# Side-chain replacements in a nanobody modelled against ribonuclease H

A tyrosine set between an arginine and a lysine marked the site, on a β-strand next to a hydrophobic helical patch. The target was ribonuclease H from the bacterial candidate phyla, possibly one domain of a larger protein, and the binder was a 124-residue nanobody. All structures were predicted, and the consequence of each replacement was deduced from the modelled interface rather than measured.

Target sequence: MTGKAEIYIDGSSRGNPGPGGIGIYIKAGDDEFRISEPIGSVTNNEAEYQALIRALEEAKRLNLDEILIKTDSSLLANQILGNYRIKSRKIVPLYRRVIKLLSNFRYKILLIPREENRIANNLALNASLTSG

Starting nanobody: QVQLVESVGGLVQPGDSLRLSCAASGPIFYVVEMAWFRQVPGKEREFVSHINLFGNAKYADSVEGRFTISRDSAKRTVYLQMNTLAPEDTAAYYCAADDWGGNKDGSESNFESWGQGTLVTVSS

Backbone model:
């Protein structure tokens, strides 16, 4: 095991806020991992942050050390990379959690087209539908 | 491809201060880690300092306490404040950047993008 992985994430909510779900698809060598979890009522951006947090927690559990994080959320990517300021009371603690978790890894964050994120999107959507 | 442009260096006296800057630009880039290296002619390029996306910095032993790295994310610019300069600090100073974050040693192989360098001369 090289400790390297590609991690696709998506957060979905039906409404803003509304019933939400997260989808995570991890490719680590020949291994693949999928996570689909409901997360209650959230805004779209909250769902994206929760997807990233859960993905980083799983990456730590799997002892990964080099991760390529792929998201189709321009807002998430730009906030994490320091291009946008974060002032939301709900997002600031999630952002701080992401920063703490990222310190465990060598990482890169890529903004990808939505059509390249279909597995994570479907996992997130399916999870949001089971919320209600 | 990221382009890095260092400020003009200079000729200074021992004990002086000098501030270098390096601006990152290009068609598309995310600059996650930025660093300064330096090279005395005829010697290998050596690590000076790096700063991660969150502002945490590391320094070579030879400059710690005298040099300070900082960054302005809005301007995509990194700075090197060099205080108490001595003749042994004379070198070409290079800005470097990488779009990967996380723990790095001071190896130059960790950085994909490099400036052309700027000469700092401390008179003897």
């Amino acid at each position: 095991m090289t400790g390297k992985a590609e991690i696709y994430i998506d957060g979905s909510s039906r409404g803003n806020p509304g019933p939400g779900g997260i989808g995570i698809y991890i490719k680590a060598g020949d291994d693949e991992f999928r996570i689909s979890e409901p997360i209650g009522s959230v805004t779209n951006n909250e769902a994206e942050y929760q997807a990233l947090i859960r993905a980083l927690e799983e990456a730590k559990r799997l002892n990964l050390d080099e991760i390529l994080i792929k998201t189709d959320s321009s807002l998430l990517a730009n906030q994490i990379l320091g291009n946008y300021r974060i002032k939301s009371r709900k997002i600031v603690p999630l952002y701080r959690r992401v920063i703490k978790l990222l310190s465990n890894f060598r990482y890169k964050i890529l903004l990808i087209p939505r059509e390249e994120n279909r597995i994570a999107n479907n996992l997130a959507l399916n999870a949001s539908l089971t919320s209600g | 491809q990221v382009q890095l442009v260092e400020s003009v260096g200079g000729l200074v006296q021992p004990g002086d201060s000098l501030r270098l800057s390096c601006a990152a630009s290009g068609p598309i880039f995310y600059v996650v880690e930025m660093a300064w290296f330096r090279q005395v002619p005829g010697k290998e390029r050596e690590f000076v300092s790096h700063i991660n996306l969150f502002g945490n910095a590391k320094y070579a032993d030879s400059v710690e306490g005298r040099f300070t790295i900082s960054r302005d994310s809005a301007k995509r610019t990194v700075y090197l404040q060099m205080n108490t300069l001595a003749p042994e600090d004379t070198a070409a100073y290079y800005c470097a950047a990488d779009d990967w974050g996380g723990n790095k040693d001071g190896s130059e192989s960790n950085f994909e993008s490099w400036g052309q360098g700027t000469l700092v001369t401390v008179s003897s």

Numbering was sequential along each chain and followed no antibody scheme. Every replacement was made in the binder, on the best design so far, termed the parent.

In the starting model, binder Tyr30 (CDR1) and Leu53 (CDR2) rested on target Leu81, while Val32 and Phe54 reached target Tyr107. CDR3 met the strand: Asp98 and Asp99 formed salt bridges with target Arg106 and Lys108, Trp100 lay across neighbouring residues, and Gly101 made a backbone-to-backbone hydrogen bond with target Tyr107.

## 1. Phe54→Tyr and Lys104→Val

Phe54→Tyr and Lys104→Val were examined together, and predicted binding was diminished. Phe54 had packed against target Ile99 and Tyr107. Tyrosine kept the first contact, lost the second and hydrogen-bonded to the backbone of target Ile80. In CDR3, Val104 removed a positive charge from beside target Arg106 but made no lasting contact, and binder Asn110 settled against that arginine. Since relieving repulsion should help, the hydroxyl may have fitted the hydrophobic patch poorly, although the two replacements were not separated.

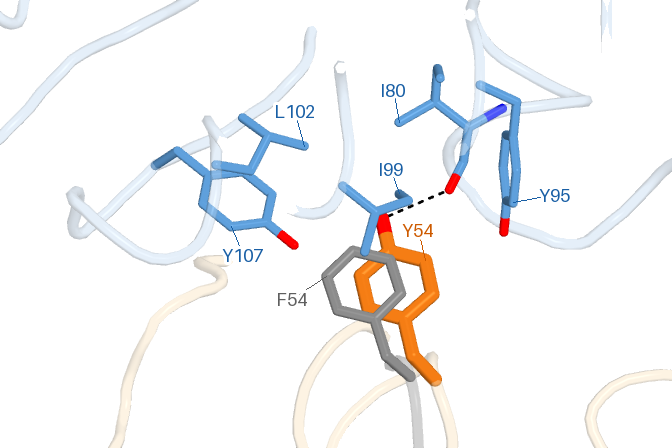
Phe54→Tyr with the old side chain in gray, the new one in orange, and target Ile80, Tyr95, Ile99, Leu102 and Tyr107 in blue. Each close-up shows one of several predicted models, with close polar atoms joined by dashes; the text goes by what most predictions agree on, which may be fewer bonds.

## 2. Phe29→Gln and Leu53→Val

The complex bearing Phe29→Gln and Leu53→Val was predicted to be tighter than that of the parent. Phe29 in CDR1 had no stable partner, whereas glutamine lay against target Leu111 and hydrogen-bonded to its backbone. The shorter Val53 preserved the contact with target Leu81. The new hydrogen bond offered a plausible explanation, but Val53 may also have contributed. This variant became the parent.

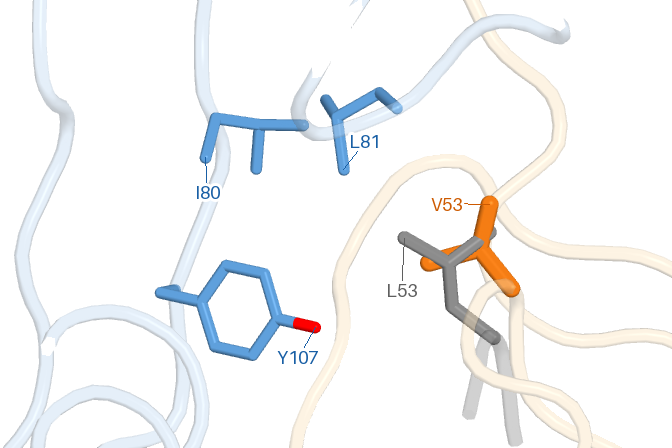
Leu53→Val beside target Ile80, Leu81 and Tyr107.

## 3. Trp100→Asp and Asn110→Trp

Given Trp100→Asp and Asn110→Trp, the variant was expected to fall far short of the parent in binding. Trp100 had covered target Glu66, Ile67, Arg106, Tyr107 and Lys108, while binder Asn110 had only grazed Arg106. The variant could not be placed reliably on the target. Exchanging a broad indole for a small carboxylate near target Glu66 was the likelier cause, though added bulk at binder position 110 could not be excluded.

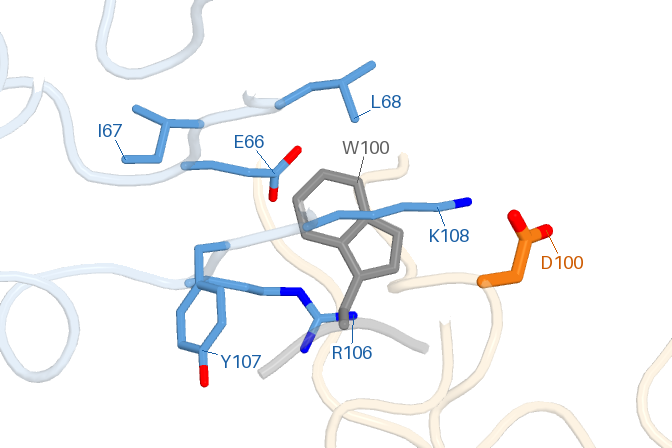
Trp100→Asp, laid onto the parent's pose, with target Glu66, Ile67, Leu68, Arg106, Tyr107 and Lys108.

## 4. Phe54→Leu and Asp99→Asn

The Phe54→Leu, Asp99→Asn variant was compared with the parent, and its predicted binding was judged much worse. Phe54 had touched target Ile80 and Ile99, but leucine reached only Ile99. Binder Asn99, similar to aspartate in shape but uncharged, lost the salt bridge to target Lys108 and merely brushed it and Tyr107. CDR1 loosened too, with Gln29 losing its hydrogen bond and Tyr30 leaving target Leu81. Both the smaller hydrophobic surface and the missing charge could have mattered.

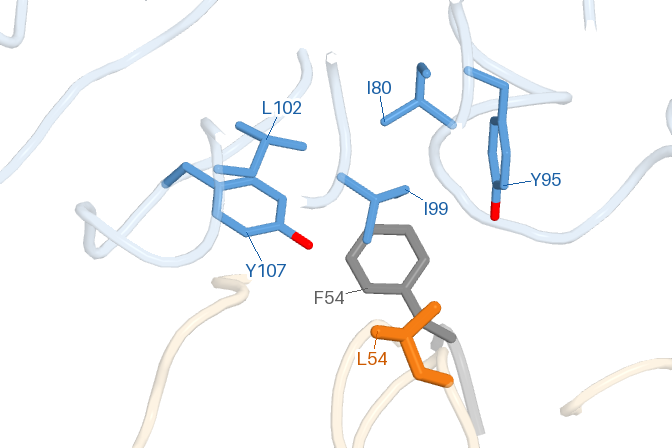
Phe54→Leu among target Ile80, Tyr95, Ile99, Leu102 and Tyr107.

## 5. Gln29→Phe and Asn110→Asp

Under Gln29→Phe and Asn110→Asp, the computed affinity moved downward. The restored phenylalanine packed against target Ala77, Asn78, Leu81 and Leu111 but could not replace glutamine's hydrogen bond. Binder Tyr30 lost target Leu81, while Phe54 gained target Tyr95. Binder Asp110, despite its complementary charge, gave up the faint contact with target Arg106. Wider packing at position 29 thus did not ensure a better prediction, perhaps because the ring displaced Tyr30.

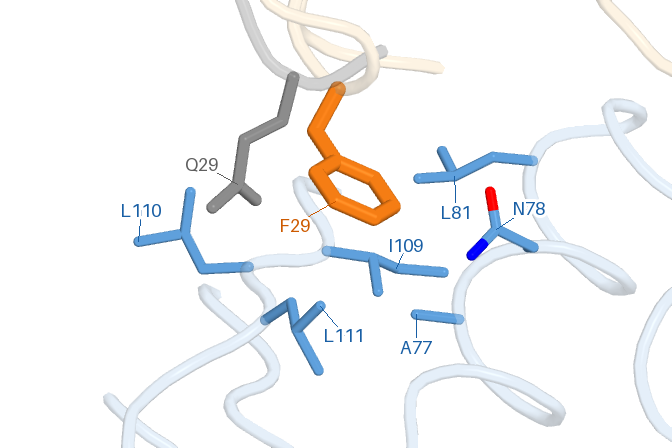
Gln29→Phe with target Ala77, Asn78, Leu81, Ile109, Leu110 and Leu111.

## 6. Asp99→Leu and Lys104→Phe

When Asp99→Leu and Lys104→Phe were examined, modelled binding was greatly diminished. Binder Leu99 still lay against target Lys108 but could not pair with its charge. Lys104 had hydrogen-bonded to the backbone of target Ser103 in this parent, whereas phenylalanine found no consistent partner. The bond from Gln29 to target Leu111 also disappeared. As in variant 4, a large decline accompanied loss of the salt bridge, suggesting that packing on the lysine was insufficient.

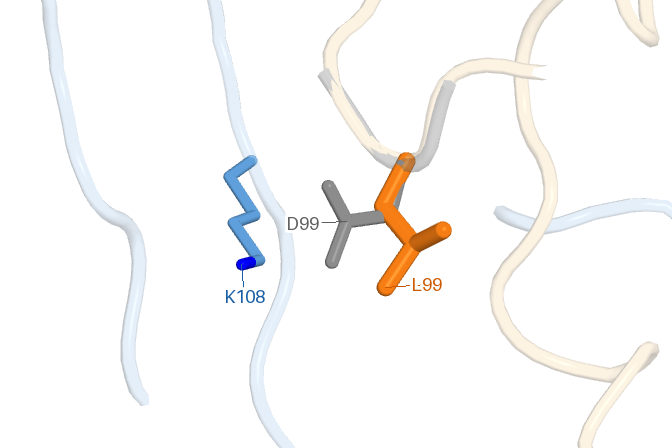
Asp99→Leu next to target Lys108.

## 7. Phe54→Tyr, Trp100→Tyr and Gly101→Val

With Phe54→Tyr, Trp100→Tyr and Gly101→Val, the predicted complex was looser than the parent's. Tyr54 kept target Ile99, traded packing on Ile80 for a hydrogen bond to its backbone, and made another to Tyr107. Tyr100 retained most of the tryptophan's partners but missed target Ile67. Val101 kept the backbone pairing with target Tyr107 and added packing against it. The added bonds may not have offset the lost hydrophobic contact, or valine may have strained a loop suited to glycine.

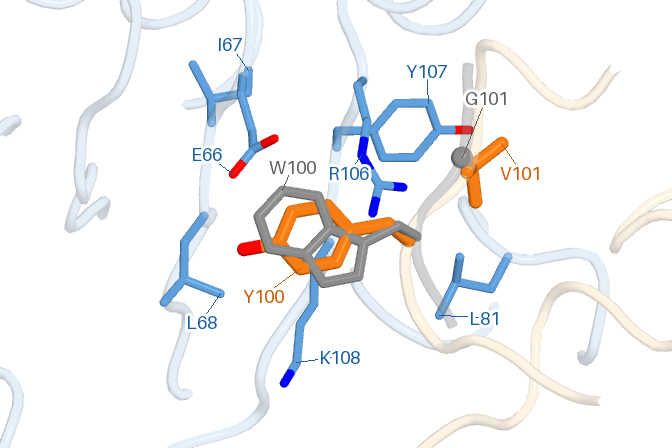
Trp100→Tyr and Gly101→Val with target Glu66, Ile67, Leu68, Leu81, Arg106, Tyr107 and Lys108.

## 8. Val31→Ile, Ala57→Thr and Glu108→Pro

Carrying Val31→Ile, Ala57→Thr and Glu108→Pro, the variant was expected to surpass the parent in binding. These binder positions, one in each CDR, had no persistent contact with the target before or after replacement. Elsewhere, Phe54 gained packing on target Leu81. The contacts did not otherwise explain the result, although an indirect effect on loop shape, such as stiffening by proline, was possible. All three replacements were carried forward.

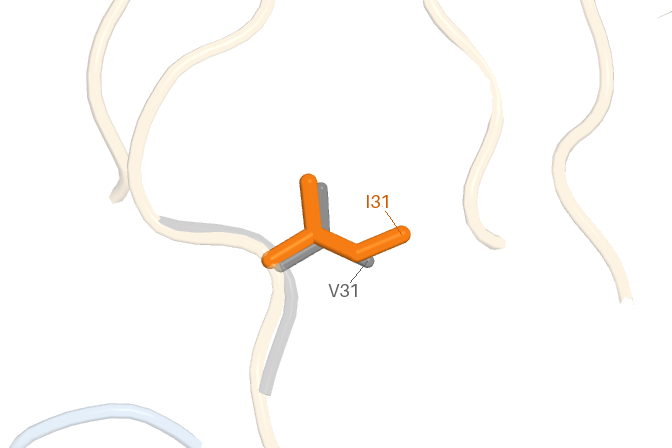
Val31→Ile, with no target residue near enough to be drawn.

## 9. Gln29→Leu, Tyr30→Gln and Gly101→Tyr

The Gln29→Leu, Tyr30→Gln, Gly101→Tyr variant was assessed, and its computed binding was judged far worse than the parent's. In the new parent, Tyr30 had packed on target Ala77, Asn78, Leu81 and Gly82 and hydrogen-bonded to Asn78. Gln29 and Gly101 had bonded to the backbone of target Leu111 and Tyr107, respectively. No dependable binding mode emerged for the variant. It had lost a hydrogen-bonding amide and an aromatic ring and gained bulk beside the strand, any of which could have been responsible.

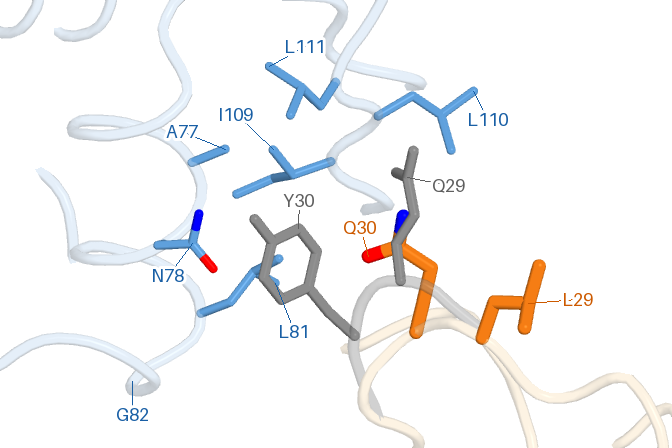
Tyr30→Gln and Gln29→Leu with target Ala77, Asn78, Leu81, Gly82, Ile109, Leu110 and Leu111.

## 10. Tyr30→Asn, Phe54→Asn and Gly101→Asp

Under Tyr30→Asn, Phe54→Asn and Gly101→Asp, the predicted affinity dropped sharply. Phe54 had sat among target Ile80, Leu81, Ile99 and Leu102, and Tyr30 had also covered Leu81. The variant's position on the target was uncertain. Two small amides were probably poor substitutes for rings on this nonpolar surface, and aspartate added a charge where Gly101 had paired with the strand.

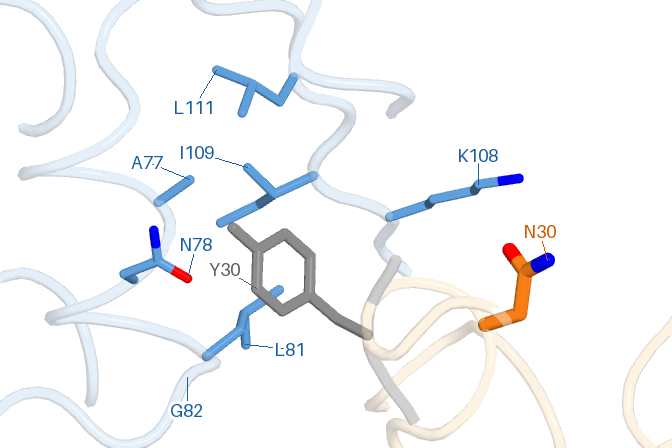
Tyr30→Asn, superposed on the parent's pose, with target Ala77, Asn78, Leu81, Gly82, Lys108, Ile109 and Leu111.

## 11. Gln29→Met and Asp98→Tyr

Gln29→Met and Asp98→Tyr were examined next, and predicted binding was strongly diminished. Methionine lacked the amide of Gln29, which had bonded to target Leu111, and tyrosine could not reproduce the salt bridge from Asp98 to target Arg106. No trustworthy complex was obtained, so it remained unclear whether either lost interaction or the bulk of the new ring was responsible.

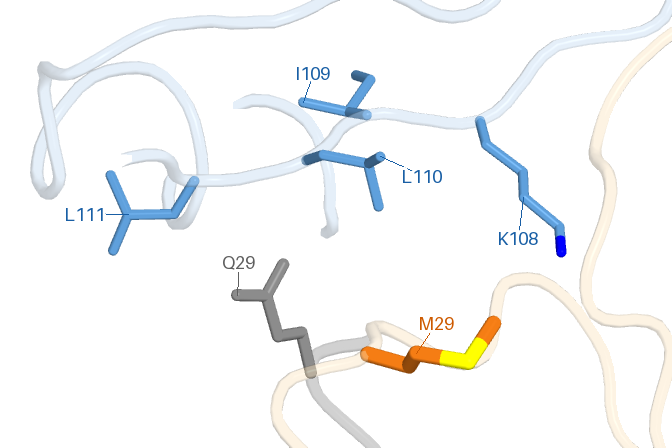
Gln29→Met beside target Lys108, Ile109, Leu110 and Leu111.

## 12. Tyr30→Glu and Gly102→Asp

The complex bearing Tyr30→Glu and Gly102→Asp was modelled as much looser than the parent's. Glutamate put a charge in place of the ring that had covered target Leu81. Binder Gly102 had only skimmed target Phe105, Arg106 and Tyr107. No convincing arrangement was found, despite the prospect of aspartate pairing with that arginine. Burying a carboxylate at position 30 would be costly, and CDR3 may also have needed glycine's flexibility.

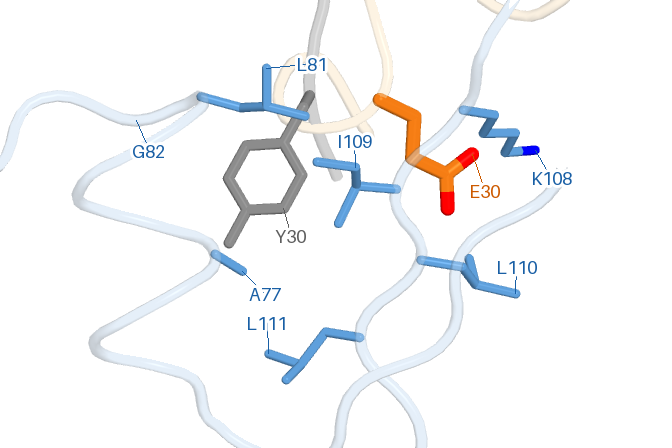
Tyr30→Glu, overlaid on the parent's pose, with target Ala77, Leu81, Gly82, Lys108, Ile109, Leu110 and Leu111.

## 13. Phe54→Arg and Gly101→Asp

Given Phe54→Arg and Gly101→Asp, the variant was expected to bind far less well than the parent. It could not be docked with confidence. Arginine brought a charge to the position that had faced target Ile80, Leu81, Ile99 and Leu102, a poor chemical match. However, Gly101→Asp, at the backbone pairing with target Tyr107, was shared with variant 10 and might alone have accounted for both outcomes.

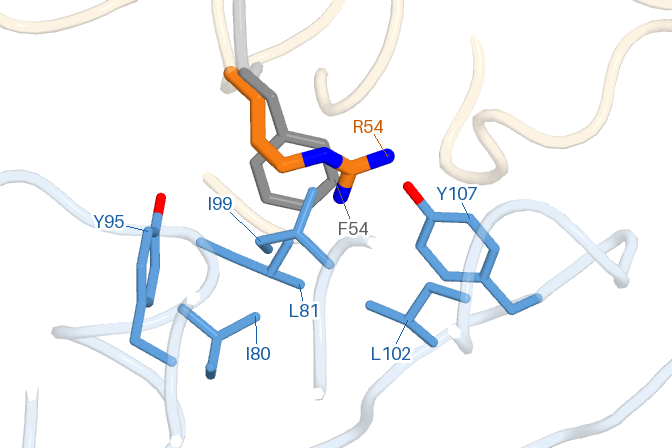
Phe54→Arg, placed on the parent's pose, with target Ile80, Leu81, Tyr95, Ile99, Leu102 and Tyr107.

## 14. Tyr30→Thr and Asp99→Phe

The Tyr30→Thr, Asp99→Phe variant was set against the parent, and its modelled binding was judged much worse. Of the tyrosine's partners, threonine kept only target Leu81. Binder Phe99 lost the salt bridge and scarcely reached target Lys108. Gln29 also detached from target Leu111, and Val32 from Leu81. The pattern again suggested a need for the ring at position 30 and the charge at 99, without distinguishing their contributions.

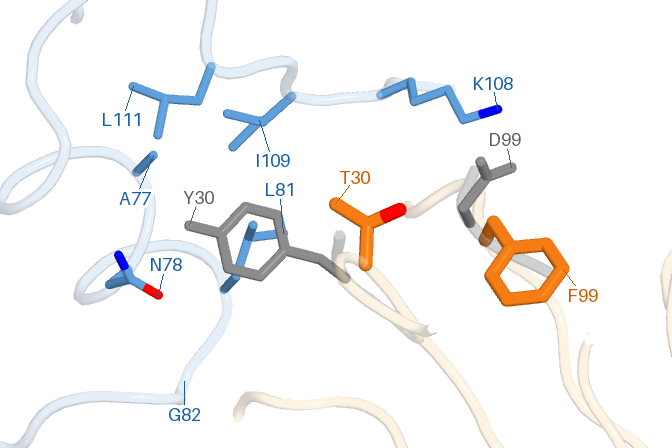
Tyr30→Thr and Asp99→Phe with target Ala77, Asn78, Leu81, Gly82, Lys108, Ile109 and Leu111.

## 15. Ile28→Thr and Asp98→Ser

Under Ile28→Thr and Asp98→Ser, the predicted affinity moved upward. Neither residue at position 28 held a contact, and Ser98 gave up the salt bridge to target Arg106 without gaining another partner. CDR1 rearranged: Gln29 left target Leu111 and formed a backbone hydrogen bond with target Asn83, while Tyr30 left target Ala77 and gained Ile109 and Leu110. This repositioning may have underlain the gain, though it could not be assigned to either replacement. The Arg106 salt bridge and the Gln29 bond to Leu111 were evidently dispensable here, so variant 11 may have suffered from tyrosine's bulk or from methionine itself. Both replacements were retained.

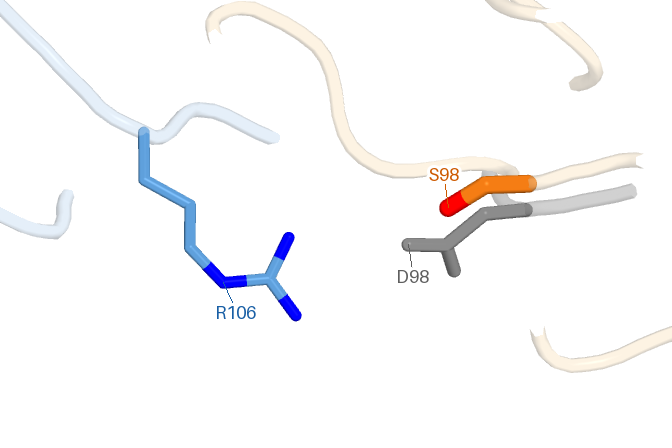
Asp98→Ser near target Arg106.

## The resulting design

Variant 15 was the best overall, with a confidently modelled interface and predicted binding far better than that of the starting nanobody. It combined Ile28→Thr, Phe29→Gln, Val31→Ile, Leu53→Val, Ala57→Thr, Asp98→Ser and Glu108→Pro.

Final nanobody: QVQLVESVGGLVQPGDSLRLSCAASGPTQYIVEMAWFRQVPGKEREFVSHINVFGNTKYADSVEGRFTISRDSAKRTVYLQMNTLAPEDTAAYYCAASDWGGNKDGSPSNFESWGQGTLVTVSS

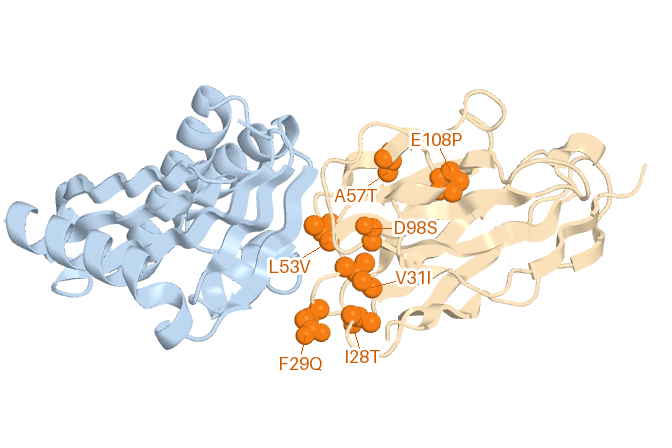
The whole final complex, with the target in pale blue, the binder in pale orange and the side chains that differ from the start as orange spheres.

## What the predictions favored

Because replacements always came in groups, these preferences were inferred from recurring patterns.

On the helical side, the predictions favored aromatic and aliphatic cover. Binder Tyr30 finally packed on target Leu81, Ile109 and Leu110 and hydrogen-bonded to the Leu111 backbone. Phe54 lay against target Tyr95, Ile99 and Leu102, and Val32 and Val53 added small hydrophobic contacts with Leu81. Glutamine was the preferred residue at position 29, and it joined framework Arg76 in bonding to target Asn83.

Along the strand, the predictions favored a carboxylate at binder position 99 opposite target Lys108, a broad tryptophan at 100 across target Glu66 and Arg106 to Lys108, and glycine at 101 pairing with the Tyr107 backbone. Target Arg106 needed no salt bridge from position 98, where a small serine sufficed, and it hydrogen-bonded to binder Asn103.

The changes to avoid were smaller or charged residues at binder positions 30, 54 and 100, tyrosine at 54 or 98, hydrophobic residues at 29, loss of the charge at 99, and side chains in place of Gly101 or Gly102. Each appeared only in variants predicted to bind less well than their parent.